# Reading a Nanobody Interface on Cytidine Deaminase, One Mutation at a Time

An acidic side chain, an aspartate, sits among greasy neighbors on the surface explored here. A binder must cover the oily ground around it without ignoring its charge. The surface belongs to cytidine deaminase, the enzyme that converts cytidine to uridine, and the binder is a nanobody, a single antibody domain that makes its contacts mainly through three loops, CDR1, CDR2 and CDR3. Everything reported below, structures and rankings alike, is a computed prediction; nothing was measured in a laboratory.

Target, cytidine deaminase: MGKLMSLTDADCEKLLAAAVQASAHAYAPYSRYKVGAALLSADGRIFSGCNVENENIGSGICAERTAVVKAISEGATNFVACAVACATDFRCYPCGLCRQFLSEFGAGLIIIVREENGYSIKTIGELLPKP

Starting nanobody: QVQLQESGGGLVQAGGSLRLSCAASGSDGVILSFGWYRQAPGKEREQVAGIHILGTTNYADSVKGRFTISRDNDTVYLQMNSLKPEDTAVYYCAADIADLGERFREDRYWGQGTQVTVSS

A model of the two together, with the target as the first chain:
């Protein structure tokens, strides 16, 4: 996936900015690693999410899943793109659990992450390991 | 099958206004952008205005300040004010529609066009 004609640089930057803003709300007392996500639904709504840690690591929820759960709970079920941002890092890709979770909504779902100069775009299908 | 249906064209005096509409139907995909294009006799088709899924718009220099593109779900509009004889053309609606199945794929679809004629 090289260049998208229908999602402009401005659109991608808007989603990344929303993800950064969402990360500020993260509950991450154990790792101190704050992540935000901005999920674009087919109807143009943006649903933001942040990670919420738990003392039991397996009981936490990632930013991407938080965004999806919020969107589904509000009736949005068809997704185009998810921007993921860590406030201070580049290449903040979803973890394996989040990749699998997101893939339920289509292997063609676009994942947008910050690079040193700009951003990168991959589909969730490209990010999943082969069997 | 994707279908784009334009309406709202016609004959209008210079200085007048028209509103074009285009409804998209028959798509299982996501409409990522709409555009309005026009083609006058003997000229190449040119983009007049575009609107993207996040609401960003763009306009040809020749229509800035006079034309406004807007979108409501699967319908796109072009409000054309202060019309000039130079605006006479066939106006076409276009939609970029993405299929998010196994791989991201997008294609552009076109309407059949609607005639706009501006008389002096």
């Amino acid at each position: 996936m090289g260049k998208l004609m229908s999602l402009t640089d401005a659109d991608c930057e808007k989603l990344l900015a929303a993800a950064v803003q969402a990360s500020a709300h993260a509950y991450a007392p154990y790792s101190r690693y704050k992540v935000g996500a901005a999920l674009l639904s087919a109807d143009g709504r943006i649903f933001s999410g942040c990670n919420v840690e738990n003392e039991n690591i397996g009981s936490g929820i990632c930013a991407e899943r938080t965004a999806v759960v919020k969107a589904i709970s509000e009736g949005a079920t068809n997704f185009v793109a998810c921007a993921v941002a860590c406030a201070t890092d580049f290449r903040c890709y979803p973890c394996g659990l989040c990749r699998q979770f997101l893939s339920e909504f289509g292997a063609g779902l676009i994942i947008i992450v910050r690079e040193e100069n700009g951003y990168s775009i991959k589909t969730i299908g490209e990010l999943l390991p082969k069997p | 099958q994707v279908q784009l249906q334009e309406s709202g064209g016609g004959l209008v005096q210079a200085g007048g206004s028209l509103r074009l509409s285009c409804a998209a139907s028959g798509s299982d995909g996501v409409i990522l952008s709409f555009g309005w294009y026009r083609q006058a006799p003997g000229k190449e088709r040119e983009q007049v205005a575009g609107i993207h899924i996040l609401g960003t718009t763009n306009y040809a220099d020749s229509v800035k300040g006079r034309f406004t593109i807007s979108r409501d779900n699967d319908t796109v509009y072009l409000q054309m004010n202060s019309l000039k004889p130079e605006d006479t053309a066939v106006y076409y609606c276009a939609a970029d529609i993405a299929d998010l199945g196994e791989r991201f794929r997008e294609d552009r679809y076109w309407g059949q066009g609607t005639q706009v004629t501006v008389s002096s």

Residues are numbered sequentially along each chain as shown, not by an antibody numbering scheme.

The aspartate is the target's Asp11. Close by lie the target's Leu15, Leu40 and Ile46, and in the starting model the binder's Leu54, in CDR2, packed against all four. Next to it in CDR2, His52 hydrogen-bonded to the backbone of the target's Ser6. From CDR1, Val30 and Leu32 both reached the target's Val80. In CDR3, Leu100 and Gly101 paired backbone to backbone with the target's loop at Ala107 and Gly108, while Phe104 rested on Leu4 and Ile110.

Each step below started from the best design so far. A mutation was carried forward only if the new design ranked higher.

## 1. D96F + F104Y

Relative to the best design so far, here the starting nanobody, D96F + F104Y made a binder predicted to be poorer. Both positions are in CDR3. Asp96 had come close to the target's Ser6 without making much contact, and Phe104 had packed on Leu4 and Ile110. With both changed, the model no longer placed the binder reliably, so there were no new contacts to read. One possible reason is that a bulky aromatic ring at 96 replaced a small, charged side chain near a polar serine, but this step alone could not separate the two mutations.

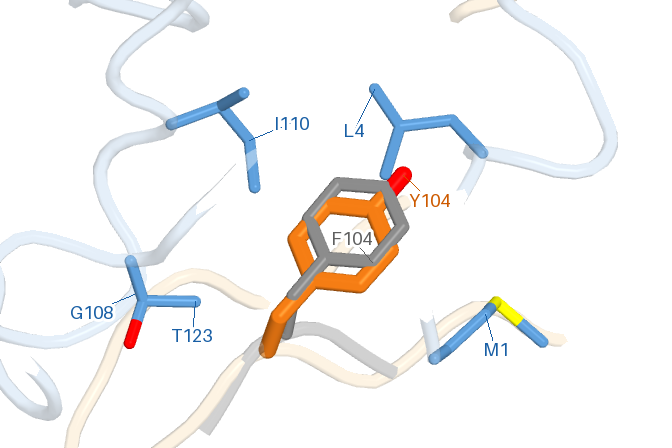
The F104Y mutation near the target's Leu4 and Ile110, with the old side chain in gray, the new one in orange and the target's residues in blue. Only one of the repeated predictions is pictured each time, with dashes for its possible hydrogen bonds; some don't hold up in repeat predictions, and the text doesn't count them.

## 2. F104Y

With F104Y made on its own, the starting design was predicted to be far outperformed, and the mutation was carried forward. Phe104 had packed on the target's Leu4 and Ile110. Tyr104 kept Ile110, gave up Leu4, and added Met5 and Gly108. Tyrosine keeps the aromatic ring and adds a polar hydroxyl, which probably suits a site where greasy side chains lie beside exposed backbone. The result also reflects on step 1: since F104Y helped by itself, D96F was the likely source of the trouble there.

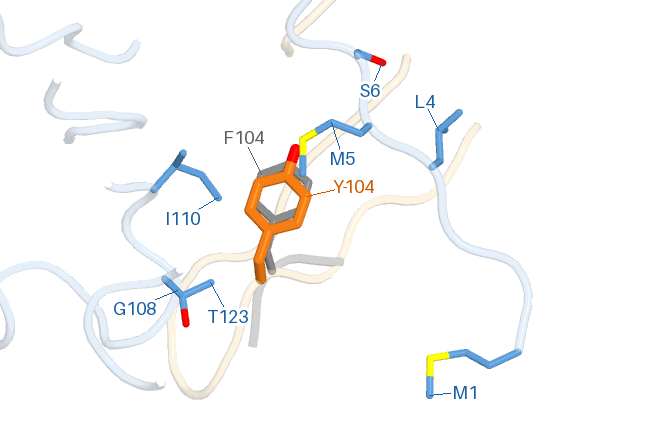
The F104Y mutation alone, beside the target's Met5, Gly108 and Ile110.

## 3. L54N + D107R

Scoring placed L54N + D107R far below the best design so far, as a predicted binder. Leu54, in CDR2, had packed on the target's Asp11, Leu40 and Ile46. Asp107, in CDR3, had only a marginal contact with Leu4. Once both were changed, no dependable binding arrangement emerged. Asparagine is polar and would be a poor match for Leu40 and Ile46, which may explain the loss, though the arginine was changed in at the same time and its share was unknown.

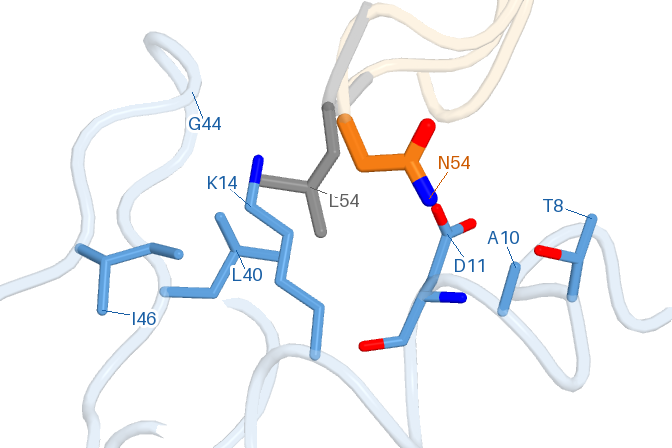
The L54N mutation laid onto the earlier design's pose, near the target's Asp11, Leu40 and Ile46.

## 4. L54I

The complex between the target and the L54I variant was predicted to bind far less tightly than the best design so far. This was a gentle change on paper, since leucine and isoleucine have the same atoms and similar greasiness. Leu54 had again been packed on the target's Asp11, Leu40 and Ile46, and with isoleucine the model lost its confident placement altogether. The likely lesson is one of shape: isoleucine branches closer to the backbone, and this spot may not accommodate that.

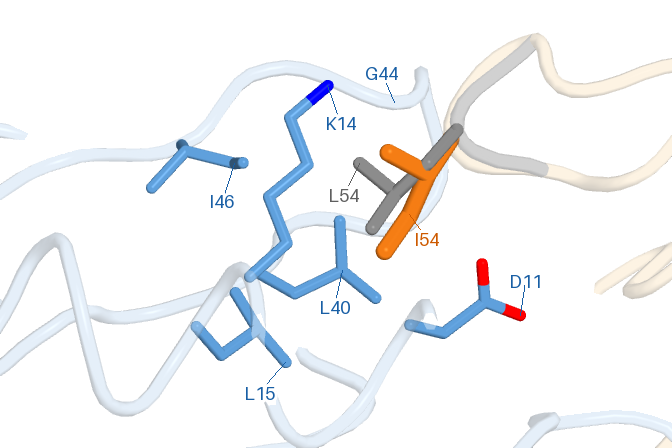
The L54I mutation beside the target's Asp11, Leu40 and Ile46.

## 5. L100I

L100I on the target was a probable improvement, and it became part of the best design so far. Leu100, in CDR3, had packed on the target's Val80 and Gly108 while its backbone hydrogen-bonded with the backbone of Ala107 and Gly108. Ile100 kept all of that and also packed on Gly106 and Leu109. Elsewhere, the binder's Leu32 picked up a contact with the target's Leu7. The same swap that failed at 54 was favored here, perhaps because a side chain branched near the backbone fits well beside this backbone-paired stretch.

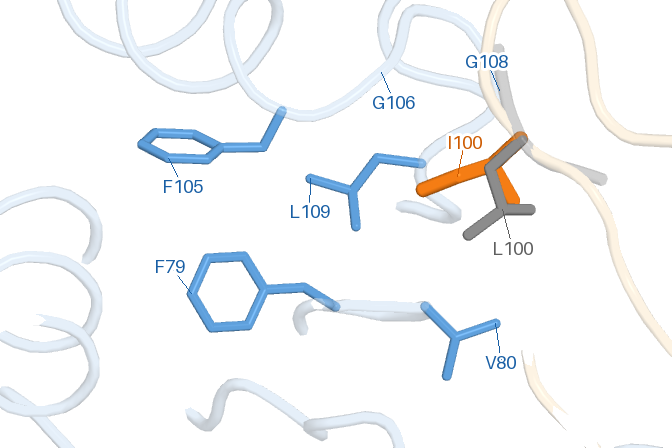
The L100I mutation against the target's Val80, Gly106, Gly108 and Leu109.

## 6. S33L + I100V

Relative to the best design so far, S33L + I100V made a better binder by prediction, and both mutations were carried forward. Ser33, in CDR1, had hardly met the target's Ser6; Leu33 packed against it. At 100, valine kept the backbone pairing and the contacts with the target's Val80, Gly108 and Leu109, but dropped Gly106. His52 regained its hydrogen bond to the backbone of Ser6, while the binder's Ile53 lost Ala42 and its Asp96 lost Leu4. The added greasy surface at 33 may have helped, but the mutations came together and neither can claim the gain.

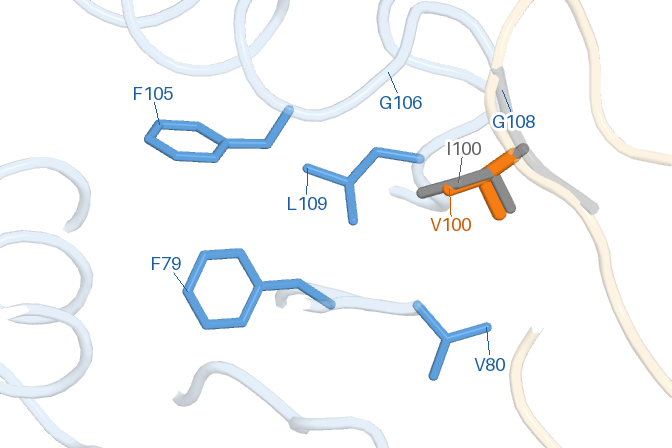
The I100V mutation near the target's Val80, Gly108 and Leu109.

## 7. A98L

If A98L had gone ahead, the best design so far would have remained much the better binder, according to the prediction. Ala98 is in CDR3, where its small side chain came just within reach of the target's Val80. With leucine there, the model could not settle on a trustworthy pose. Greasiness alone should have suited Val80, so size is the likelier problem: there may be too little room for a larger side chain.

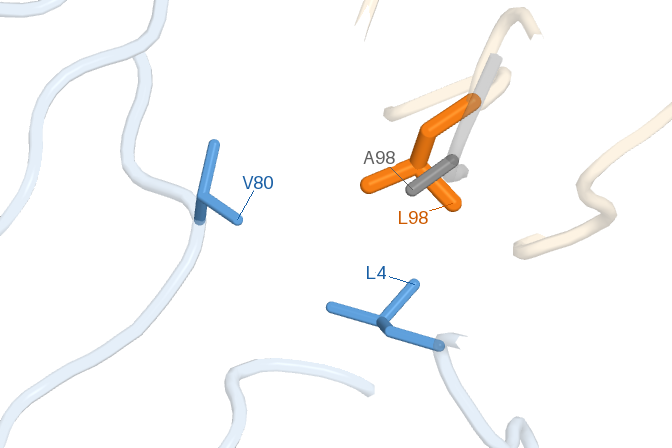
The A98L mutation near the target's Leu4 and Val80.

## 8. L54N

Scoring of L54N against the target placed it far below the best design so far, again as a prediction. This was the asparagine of step 3 without its partner, now in an improved design. Leu54 had been packing on the target's Asp11, Lys14, Leu40 and Ile46, and its replacement left no reliable pose. A polar side chain probably cannot repay the loss of greasy contact with Leu40 and Ile46. It also showed that asparagine at 54 was predicted to be damaging without any help from D107R.

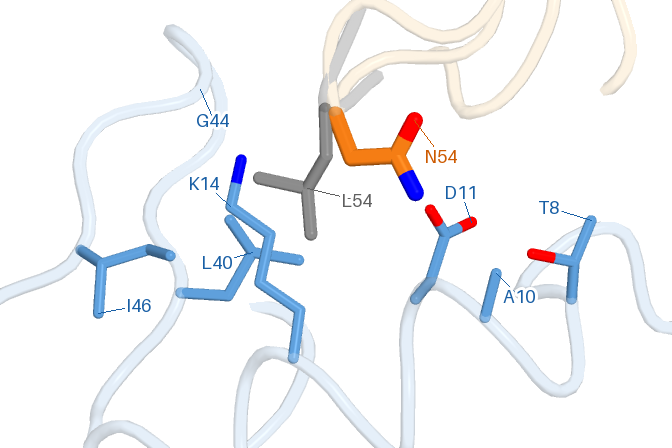
The L54N mutation alone, laid onto the earlier design's pose near the target's Asp11, Lys14, Leu40 and Ile46.

## 9. L32N + L33T

The complex between the target and the L32N + L33T variant was predicted to bind far less tightly than the best design so far. Both residues are in CDR1. Leu32 had packed on the target's Ser6, Leu7 and Val80, and Leu33 on Ser6. With two polar replacements, the predicted interface could no longer be trusted. The loss of greasy surface facing Leu7 and Val80 is a reasonable explanation, but the pair was changed together, so the blame cannot be divided.

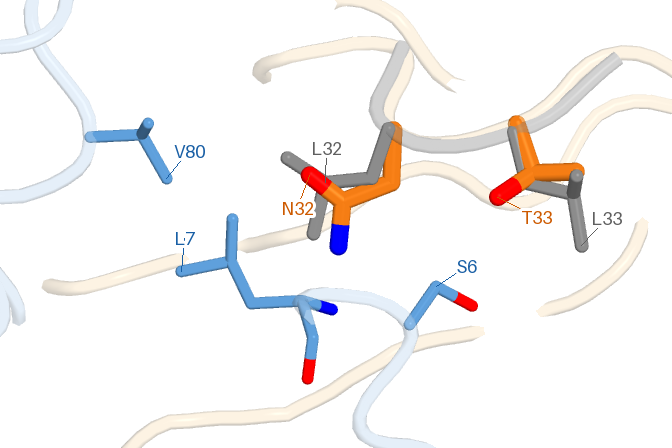
The L32N and L33T mutations laid onto the earlier design's pose, near the target's Ser6, Leu7 and Val80.

## 10. A98Y

A98Y on the target was a probable impairment. Unlike the leucine of step 7, this larger side chain had a readable pose and plenty of contacts: Tyr98 packed on the target's Leu4, Gly108 and Ile110 and hydrogen-bonded to the backbone of Gly108. The binder's Tyr104 also gained Thr123. Yet other contacts gave way. Asp28 lost its backbone hydrogen bond to the target's Asn78, Ile53 lost Gly44, and Val100 lost Gly108. The bulk at 98 may have shifted the binder enough to cost more than it gained.

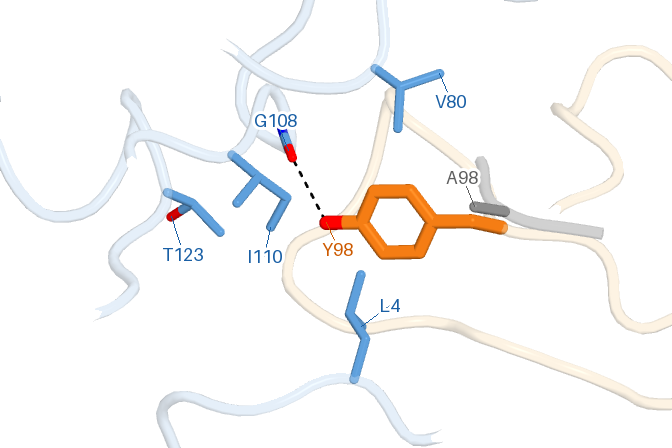
The A98Y mutation beside the target's Leu4, Gly108 and Ile110.

## 11. Y104W

Relative to the best design so far, Y104W made a binder predicted to be poorer. Tyr104 had packed on the target's Met5, Gly108 and Ile110. Trp104 kept Met5 and Ile110, traded Gly108 for Val80, and so made as many packing contacts as before. The contacts therefore do not settle the matter. Tryptophan is larger than tyrosine, and a less comfortable fit is one plausible reason.

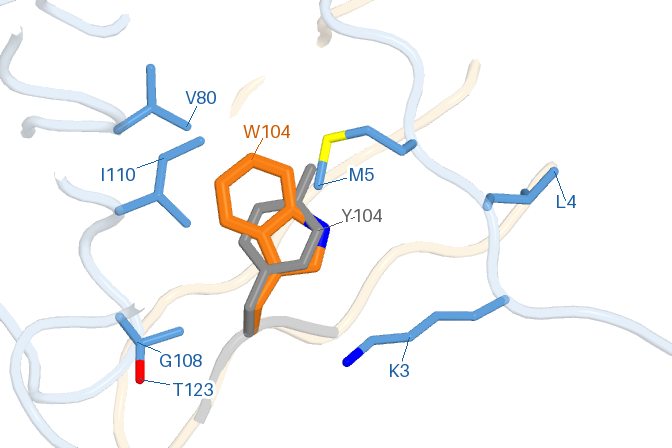
The Y104W mutation near the target's Met5, Val80, Gly108 and Ile110.

## 12. H52L + D107M

Had H52L + D107M gone ahead, the best design so far would have remained by far the better binder, on the model's prediction. His52 had hydrogen-bonded to the backbone of the target's Ser6 and packed on Thr8, while Asp107 had only grazed Leu4. The double variant gave no pose worth interpreting. Leucine's side chain cannot form a hydrogen bond, so losing the link to Ser6 is a natural suspect, but the change at 107 was not tested separately.

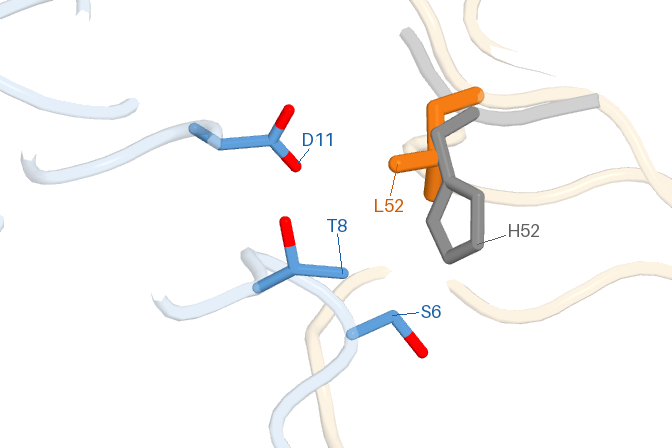
The H52L mutation laid onto the earlier design's pose, near the target's Ser6 and Thr8.

## 13. R103D

Scoring of R103D against the target placed it about level with the best design so far, a predicted tie, and the mutation was not carried forward. Arg103, in CDR3, had lain at the edge of contact with the target's Gly108. Asp103 was equally marginal, near Gly108 and Thr123. Even a reversal of charge made little difference, probably because this side chain does little at the interface.

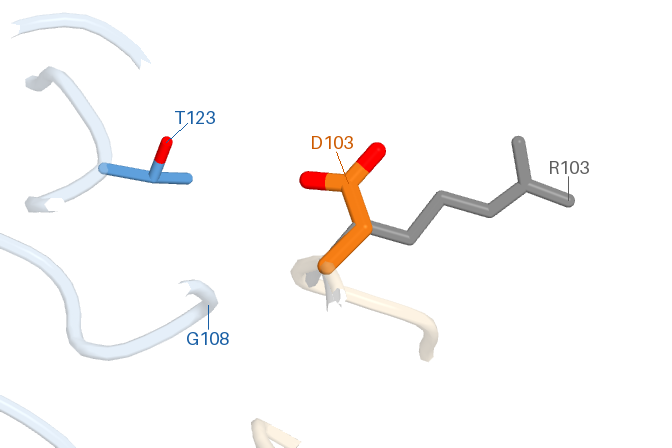
The R103D mutation near the target's Gly108 and Thr123.

## 14. V30N

The complex between the target and the V30N variant was predicted to bind far less tightly than the best design so far. Val30, in CDR1, had packed on the target's Ala42 and Val80; Asn30 kept only Ala42. The binder's Val100 also lost Val80, and its Leu32 lost Leu7. A polar side chain is a poor partner for Val80, which probably weakened this greasy cluster.

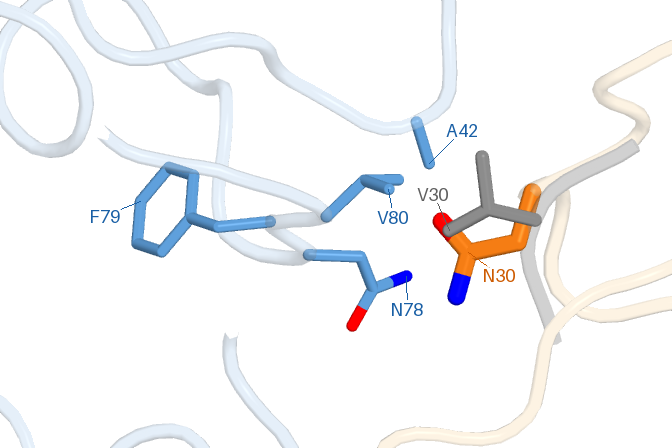
The V30N mutation beside the target's Ala42 and Val80.

## 15. V100L

V100L on the target was a probable impairment, and a large one. Leu100 kept the backbone pairing with the target's Ala107 and Gly108 and still packed on Val80 and Gly108, but it lost Leu109. Around it, the binder's Leu32 lost Leu7, Leu54 lost Lys14, and Ile53 exchanged Gly44 for Ala42. As in step 5, the side chain branched near the backbone was preferred to leucine, which suggests that shape matters here more than greasiness.

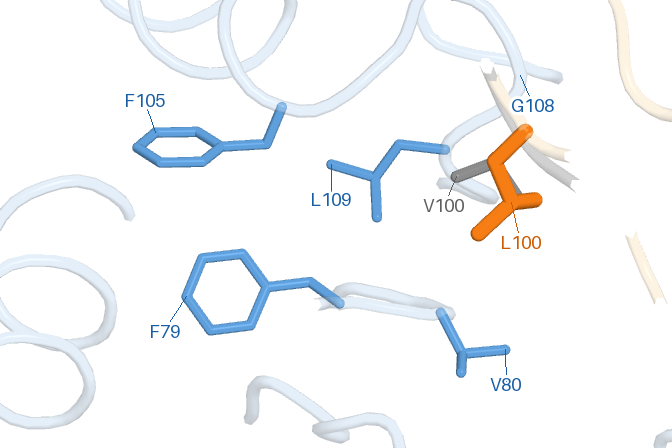
The V100L mutation against the target's Val80, Gly108 and Leu109.

## 16. G29Y + R103T

Relative to the best design so far, G29Y + R103T made a poorer binder by prediction, so neither mutation was kept. Gly29, in CDR1, had scarcely met the target's Asn78. Tyr29 formed a backbone hydrogen bond to it, but the neighboring Asp28 lost its own, so one bond replaced another. Thr103 stayed marginal near Gly108. These contacts do not explain the decline. Position 103 had tolerated aspartate, which points suspicion toward the tyrosine without proving it.

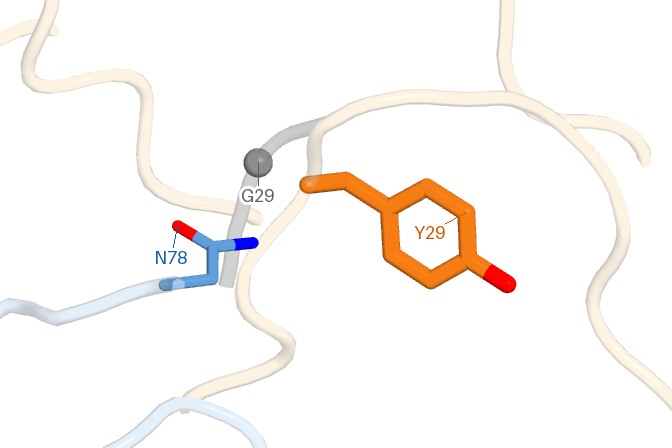
The G29Y mutation near the target's Asn78.

## The final design

The best design overall was the one reached at step 6. It differs from the starting nanobody by S33L, L100V and F104Y, and it was predicted to be a far better binder.

Final nanobody: QVQLQESGGGLVQAGGSLRLSCAASGSDGVILLFGWYRQAPGKEREQVAGIHILGTTNYADSVKGRFTISRDNDTVYLQMNSLKPEDTAVYYCAADIADVGERYREDRYWGQGTQVTVSS

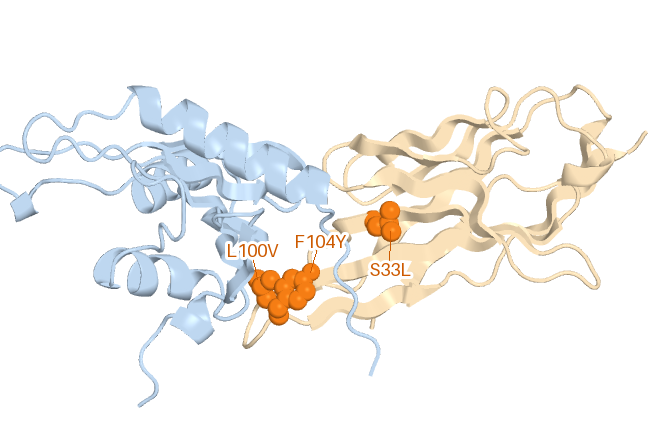
The whole final complex, with the target in pale blue, the binder in pale orange and the side chains that differ from the start as orange spheres.

## What this target wants from a binder

The predictions favor a greasy core with a few well-placed polar contacts. The clearest demand is at binder position 54, where leucine packs among the target's Asp11, Lys14, Leu40 and Ile46. Neither asparagine nor isoleucine could stand in for it, so both greasiness and shape seem to count.

In CDR1, valine at 30 is favored over asparagine for its contact with the target's Val80. Leucines at 32 and 33 also look valuable, although their polar replacements were tried only as a pair.

In CDR3, position 100 favors a side chain branched near the backbone, isoleucine or valine, over leucine, alongside backbone pairing with the target's Ala107 and Gly108. Position 104 favors tyrosine over both phenylalanine and tryptophan. Position 98 is best left as a small alanine, since both larger side chains ranked lower, even the one that made new contacts.

Polar contacts gather around the target's Ser6. In the final model, His52, Asp96 and Glu106 all hydrogen-bond to it. Phenylalanine at 96 appeared harmful, the case for His52 is clouded by a second mutation, and Glu106 was never varied. Position 103 seems permissive, at least toward aspartate, while tyrosine at 29 remains doubtful.

What the predictions warn against is polar side chains facing the greasy patches, extra bulk at 98, and counting contacts as though more were always better.